The target was ribosome maturation factor RimM from Microvenator marinus.

Target sequence: MTSNHRASCCDRNRTSGVFRHRRLSTVNGLIPFGKFGKTHGTQGEVRFWPYNAETEALKKGLVLVLDEIPRDPKGEPLLAQELKVESVRGSDRHFILRLKYVASREDAALLTNLTCSISREVLPKTDPDEWYQSDLIGLPVFTDEAHGREEIGRVAGFIDTPGPFEVMAVEGPRLNGRVLVLWRDEIVKDVNLQTGIVLAEFASWAPEGEELK

Starting minibinder: QDNSSSDDKLKIRVKLKKKDNKVYIEIEFPNGDTEERVIDVNDPDDMDEFFEILKIIKEKSKNPYQVIQAIIQFIVSDDEYKVFDISFPKKDQ

Backbone model:
């Protein structure tokens, strides 16, 4: 029998582990995006280093939100907190940005070494059955309705494993240590970033306090 | 040993070994049935075989999730060898 599919594991979450980016949350779902470098030219352009060099979000119209606004000695803001990208051109290792209302070298110099964030809504959307691992950490994990719809713990992280599968770790006060859940459709029933993860079976459930011999 | 008496059983015995990126899995069910697999964890086709043995455990055990959890814990651990029994009550718990 040769009907064995060669790529069944390759059809899993394509973006697993790509964005392990953790920061303290701010209102409105901002995520860290990059750092400004030195000025470029005399017309207000500035070099920029996105934290993800392969980002596709950096384009005309993107709003960059300064993580901290530079201020004069009297505490007055020197720049707007939100800066809109008017043009982007790349070089081998960084980008050169023109930002709306940043029209001189002096204005651009205020940006040097500052960091910025973007709205999470600007990130490329995943397919409906894909999620970034970083978005799953901390979500509550529940049994399904057939098993009482109980919260058993929260996503603690993902385990590096040999080979083409993912293992989600769940922790909680009712659990003795980490419970390991295979990330497969037969086990992970529902995923909702607002309400949590529902497990369809006990495959990852260990009785509290019981150890195998 | 005769494990074919009533309710199909008191325990499942599992032997696990790792060698050269392969996991050797040997399971003896209470009714005397056995299953053996050699799983190369880097081979997607063998991962399908891994899930098949998990389904067999689910079909033939009253405590399949504890057995499955222990196997996964072994796979992600540094242990190279483990033998364990998982016990469950007879019928009429």
């Amino acid at each position: 029998m040769t009907s064995n599919h060669r790529a069944s594991c390759c059809d899993r979450n394509r973006t697993s582990g790509v964005f392990r980016h953790r920061r303290l949350s701010t209102v409105n779902g901002l995520i860290p995006f990059g750092k400004f470098g030195k000025t470029h030219g005399t017309q207000g352009e500035v070099r920029f280093w996105p934290y993800n060099a392969e980002t596709e979000a950096l384009k005309k119209g993107l709003v960059l939100v300064l993580d901290e606004i530079p201020r004069d000695p009297k505490g007055e803001p020197l720049l707007a907190q939100e800066l809109k990208v008017e043009s982007v051109r790349g070089s081998d290792r960084h980008f050169i940005l023109r930002l709306k209302y940043v029209a001189s070298r002096e204005d651009a110099a205020l940006l040097t070494n500052l960091t910025c964030s973007i709205s999470r809504e600007v990130l490329p959307k995943t397919d409906p059955d894909e999620w970034y691992q970083s978005d799953l950490i901390g979500l509550p994990v529940f049994t399904d309705e057939a098993h009482g719809r109980e919260e058993i713990g929260r996503v603690a992280g993902f385990i590096d494993t040999p080979g083409p599968f993912e293992v989600m770790a769940v922790e909680g006060p009712r659990l003795n240590g980490r419970v390991l859940v295979l990330w497969r459709d037969e086990i992970v029933k529902d995923v909702n970033l607002q309400t949590g993860i529902v497990l369809a079976e006990f495959a990852s459930w260990a009785p509290e306090g019981e150890e195998l011999k | 040993q005769d494990n074919s008496s009533s309710d199909d059983k008191l325990k499942i015995r599992v032997k696990l070994k790792k060698k050269d990126n392969k996991v050797y899995i040997e399971i003896e069910f209470p009714n005397g049935d056995t299953e053996e697999r050699v799983i190369d964890v880097n081979d997607p086709d063998d991962m399908d075989e891994f899930f098949e043995i998990l389904k067999i455990i689910k079909e033939k055990s009253k405590n399949p999730y504890q057995v499955i959890q222990a196997i996964i814990q072994f796979i992600v651990s540094d242990d190279e060898y483990k033998v364990f029994d998982i016990s469950f009550p007879k019928k009429d718990q």

All structures and binding outcomes described here were predicted by computer, and none was measured.

The first variant combined V76M and F84L. In the binder's second helix, V76 rested against target I159, T161 and V167, while F84, on the fourth strand, had no lasting contact. With these swaps applied, predicted binding was reduced, and the starting design remained the current lead. The complex could not be modelled reliably. Methionine may have been too long for the space a compact valine filled, though F84L could also have contributed.

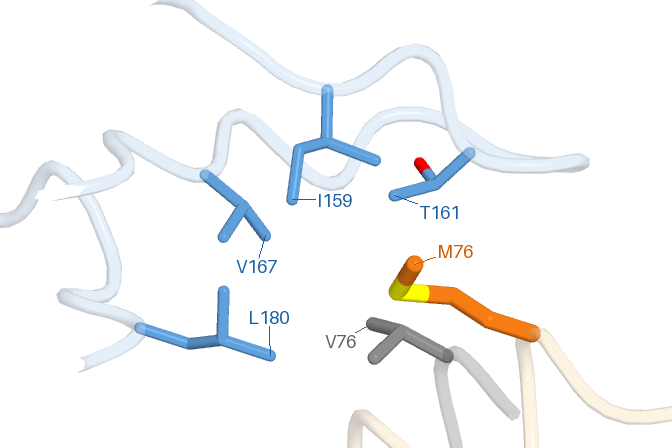
V76M near target I159, T161, V167 and L180, with the old side chain gray, the new one orange and target residues blue. Each close-up shows one of several predicted models, with close polar atoms joined by dashes; a bond that most other predictions lack is treated as absent in the text.

Next came L54A and V76L. L54, in the binder's first helix, only grazed target L182, and V76 occupied the patch around target I159. The pair rendered the binder less sticky in the prediction and was dropped. No dependable placement emerged. Enlarging V76 again suggested limited room there, but shrinking L54 might equally have loosened the binder's own packing.

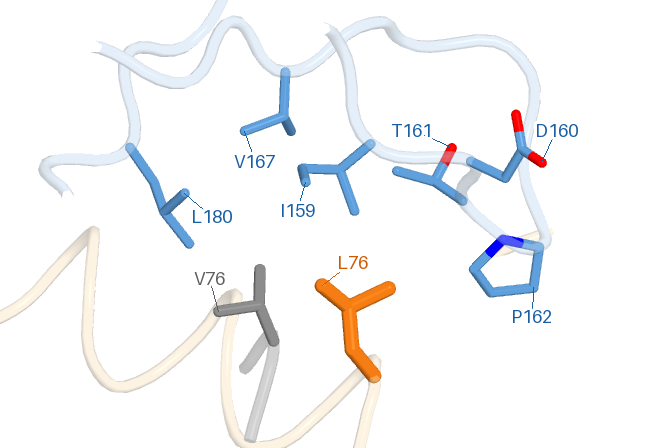
V76L beside target I159, T161, P162, V167 and L180.

F50T and Y65M replaced two aromatic residues: F50 in the first helix lay against target L182, and Y65 in the second met target A203. The predicted effect was unfavorable for binding, so the current lead stayed. The binder's position became uncertain. Both swaps removed broad rings, and small, polar threonine would plausibly cover a leucine poorly.

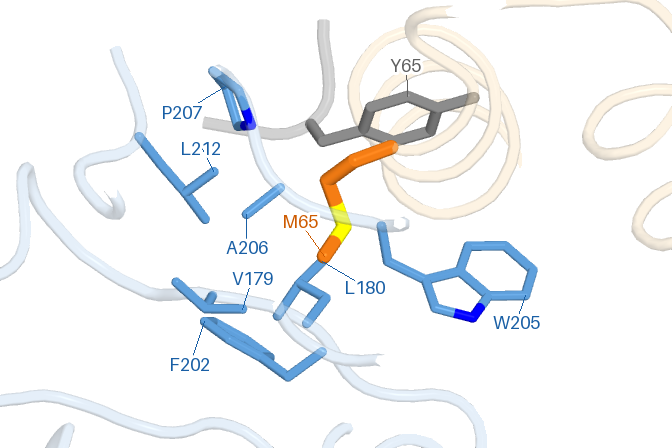
Y65M with target F202, W205, A206 and P207 among its neighbors.

D48G and F51K both fell in the first helix, where D48 had no regular partner and F51 leaned on target R184. The computed binding verdict worsened, and neither swap was kept. There was no trustworthy pose to inspect. Lysine would bring a positive charge toward an arginine, and glycine tends to destabilize helices, so either could have been responsible.

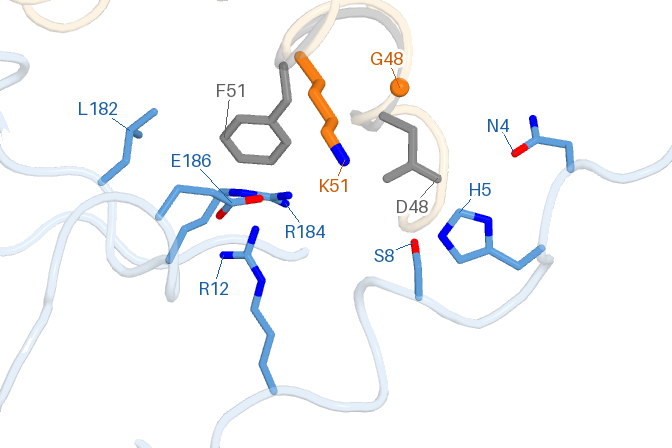
F51K and D48G laid onto the earlier pose, near target L182, R184 and E186.

F51Q was paired with K58Y. F51 contacted target R184, and K58, farther along the first helix, formed a salt bridge with target E201. Against the target, this made for a much worse predicted binder, which was discarded. Its interface was unresolved. Tyrosine could not preserve the charge pair, and glutamine gave up a nonpolar ring, two losses that may have compounded.

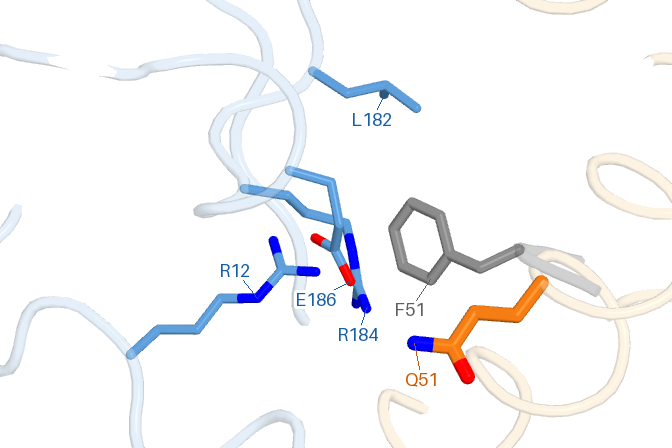
F51Q laid onto the earlier pose, near target R12, L182, R184 and E186.

Q66E and F84N changed binder residues with little part in the interface: Q66 in the second helix brushed target L212, and F84 had no steady partner. With both applied, predicted binding was roughly maintained, and the current lead was unchanged. Neither new residue held a contact. The pose shifted and binder Y65 left target A203, suggesting that this particular contact was dispensable.

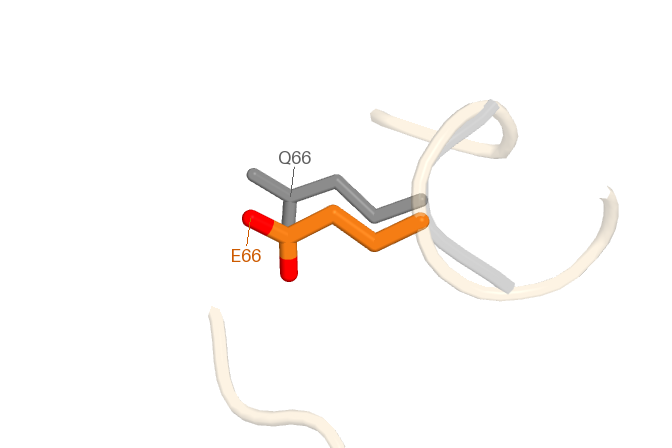
Q66E with the old binder laid onto the new pose and no target residue close enough to draw.

The next variant put tryptophan at two positions, through F51W and Q69W. F51 sat against target R184, while Q69, in the second helix, hydrogen-bonded to the backbone of target L180. The swaps left the binder far less sticky in the model and were rejected. No credible binding arrangement was found. The bulky rings may have crowded the interface, and tryptophan was unlikely to reproduce glutamine's hydrogen-bond geometry.

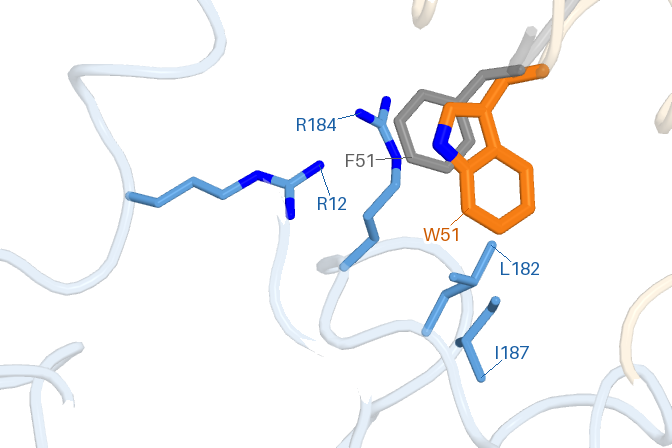
F51W laid onto the earlier pose, among target R12, L182, R184 and I187.

F51N and Y65H altered the binder rings that touched target R184 and A203, respectively. Their computed effect on binding was unfavorable, and they were not retained. The docking was too uncertain to assign contacts. Both replacements were smaller and more polar, so lost nonpolar surface was a plausible cause.

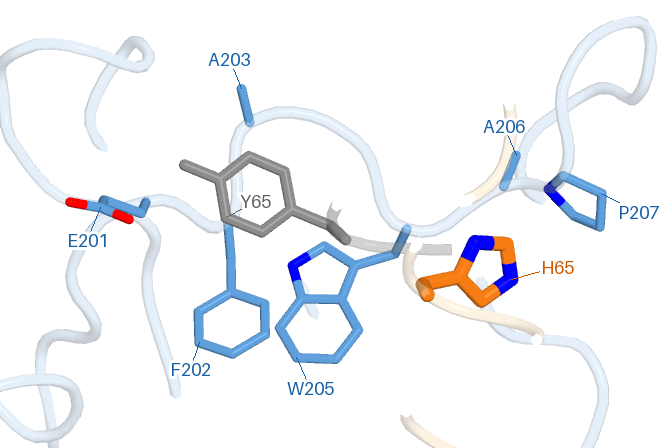
Y65H near target F202, A203, W205, A206 and P207.

Q69F and A70S changed neighbors in the second helix. Q69 supplied the hydrogen bond to target L180, whereas A70 made only glancing contact with target L212. The verdict on predicted binding worsened sharply, leaving the current lead in place. The model could not settle on a pose. Phenylalanine has no side-chain group able to replace that bond, making it the likelier culprit, although serine was not tested separately.

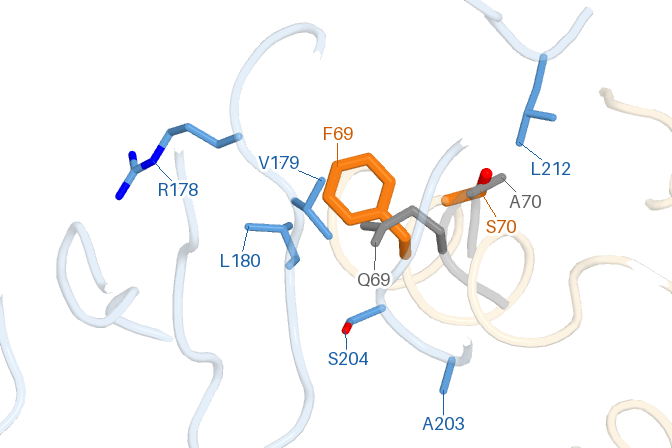
Q69F and A70S laid onto the earlier pose, near target V179, L180, A203 and L212.

P44A was combined with I72T. P44, in the first helix, skimmed target P164, and I72, in the second, nestled against target L180 and L182. Together they made for a worse binder in the prediction and were set aside. The bound position was unreliable. Threonine would place a hydroxyl and a smaller side chain against the leucines, probably weakening a hydrophobic contact.

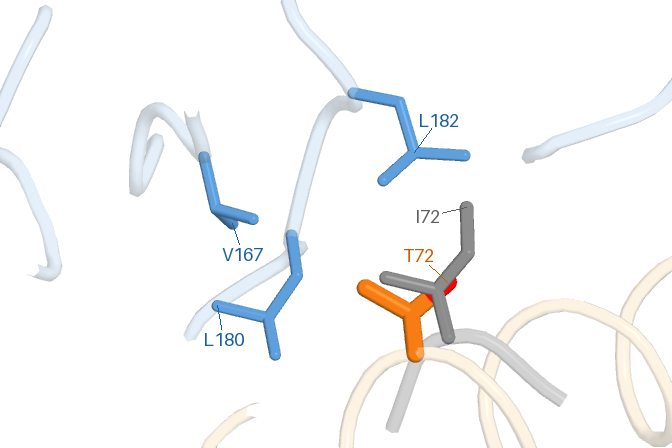
I72T facing target V167, L180 and L182.

D48A and Y65K followed, replacing an aspartate with no consistent contact and the tyrosine beside target A203. With these applied, binding was expected to be reduced, so the current lead held. Binder A48 remained unengaged, and K65 touched target S204. The pose moved, and binder Q73 lost its contact with target L180. A flexible lysine may have supported the interface less well than the ring, though the swaps were not separated.

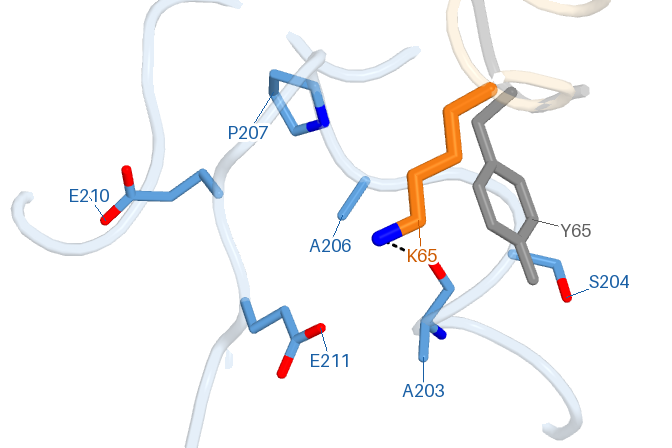
Y65K with the old binder laid onto the new pose, near target A203, S204, P207 and E211.

P44A returned alongside Q69N. P44 lightly touched target P164, and Q69 bonded to the target L180 backbone. This pairing rendered the binder less sticky by prediction and was dropped. No convincing pose was obtained. Asparagine keeps the amide but is one carbon shorter, so it may have failed to reach the backbone.

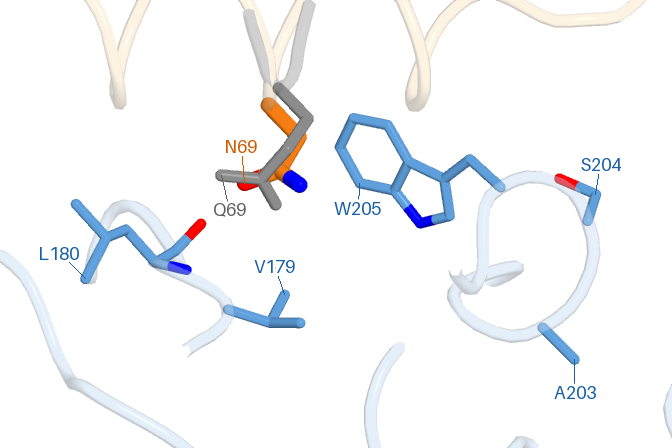
Q69N near target V179, L180, A203 and W205.

I68M and A70V both lay in the second helix, where I68 had no stable target contact and A70 grazed target L212. The modelled effect was about neutral for binding, and the swaps were not carried forward. In a shifted pose, binder M68 reached target I187, while V70 had no lasting partner. Binder Q69 gained target V179 and binder I75 gained target P162, but binder Q73 lost target L180. The gains and losses may have offset each other.

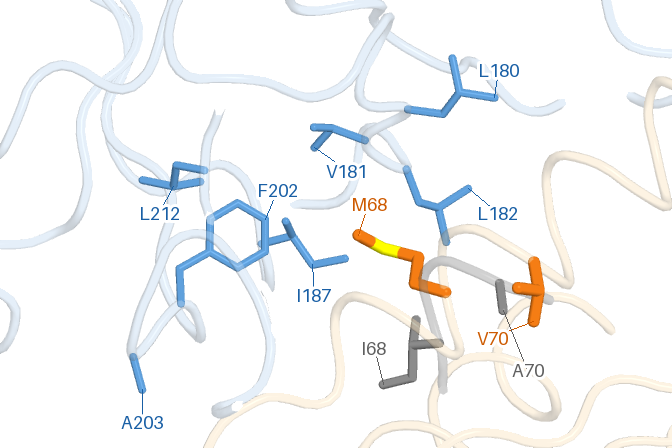
I68M and A70V with target L180, L182, I187, F202 and L212.

P44A was then paired with I75L. P44 sat at the fringe of target P164, and I75, in the second helix, pressed against target F165. The predicted binding verdict improved greatly, and this variant became the current lead. Binder L75 still met target F165, and A44 had no steady contact. Elsewhere, binder Q69 gained target V179, and binder Y65 lost target A203. These modest changes did not explain so large a gain. Leucine favors helices more than isoleucine and may have fitted the target's ring better, but neither swap was tested alone.

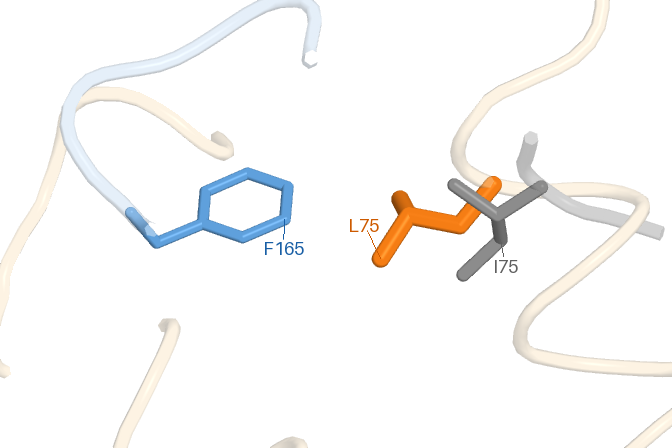
I75L against target F165.

L54A and Q69I were made on that background. There, binder L54 contacted target F202, and binder Q69 lay against target V179 and L180 while keeping its backbone hydrogen bond. They made for a far worse predicted binder, and the current lead was retained. The pose was different: binder A54 had no regular contact, and I69 touched target L180 and L182 without the hydrogen bond. Nonpolar contact apparently could not make up for that bond and the lost leucine.

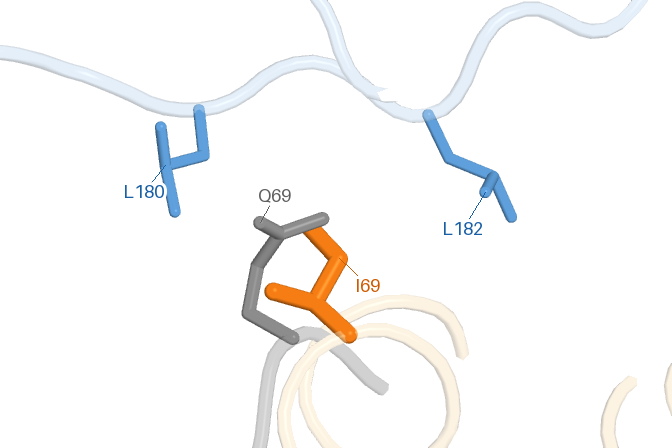
Q69I with the old binder laid onto the new pose, beside target L180 and L182.

N42Q and I72L came next. In the current lead, N42 in a binder loop only brushed target P162, G163 and P164, while I72 contacted target V167 and L180. With both applied, predicted binding was enhanced, and the variant became the current lead. Binder Q42 hydrogen-bonded to the backbone of target P162. Binder L72 kept target L180 but not V167, and binder V41 lost a contact with target F165. Glutamine's extra reach may have secured the loop while leucine preserved a hydrophobic contact, though their contributions could not be separated.

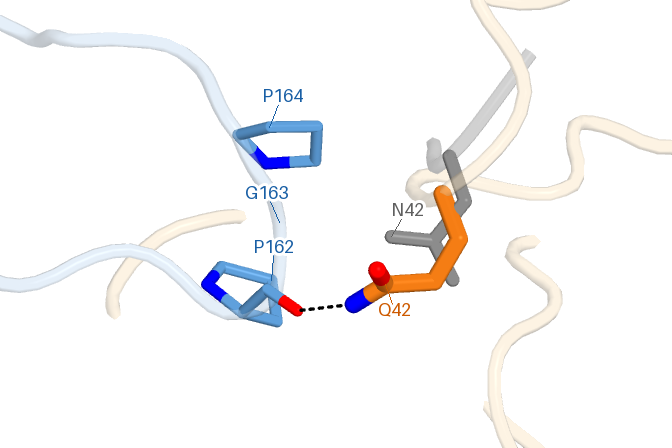
N42Q beside target P162, G163 and P164.

L10V was combined with I68M. L10, on the binder's first strand, had no persistent target contact, and I68 now rested on target W205. The pair left the binder less sticky in the prediction and was not kept. Binder M68 still touched target W205 and V10 remained unengaged, so the contacts did not explain the decline. Since I68M had appeared in a neutral variant, the cause may have been the changed background or altered internal packing from L10V.

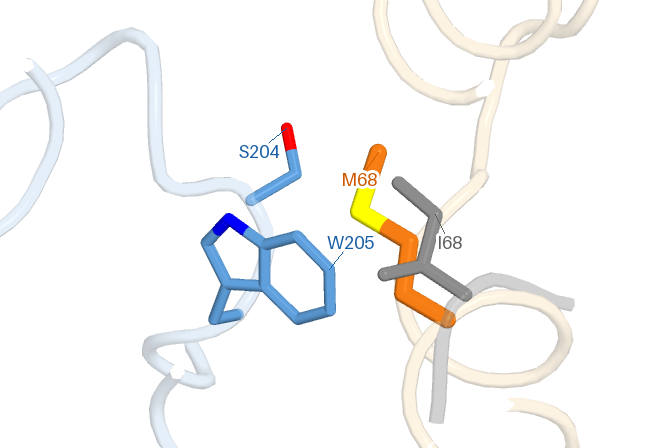
I68M near target S204 and W205.

The best design overall carried N42Q, P44A, I72L and I75L. It had a confidently modelled interface and was predicted to bind far better than the start.

Final sequence: QDNSSSDDKLKIRVKLKKKDNKVYIEIEFPNGDTEERVIDVQDADDMDEFFEILKIIKEKSKNPYQVIQAILQFLVSDDEYKVFDISFPKKDQ

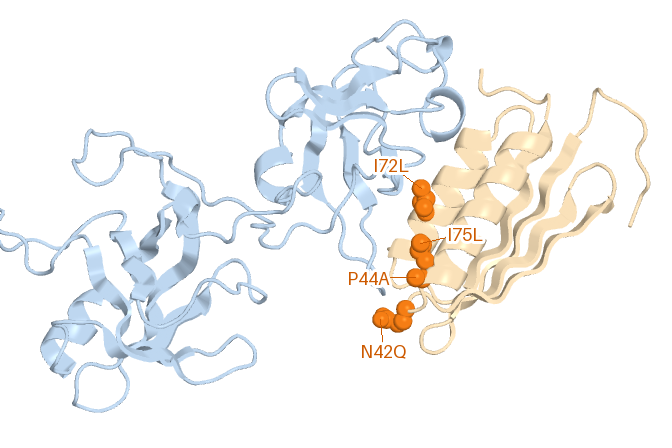
The final complex, with the target pale blue, the binder pale orange and side chains that differ from the start as orange spheres.

Because every variant combined swaps, the preferences at individual positions remained inferences. The predictions favored a hydrophobic center on the binder's second helix: L72 against target L180, L75 against target F165, and a compact V76 against target I159 and V167. On the first helix, M47 also covered target F165, F50 met target L182, and F51 spanned target R184, E186, I187 and W205. Binder L54, Y65 and I68 gathered around target W205 as well.

Around that center, the predictions favored polar side chains with enough reach: binder Q69 and Q42 bonded to the backbones of target L180 and P162, while binder K58 and D48 formed salt bridges with target E201 and R184. They disfavored variants that replaced F50, F51, Y65 or Q69, shrank L54, enlarged V76 or made position 72 polar. The gains came with mostly conservative swaps that kept those side chains in place.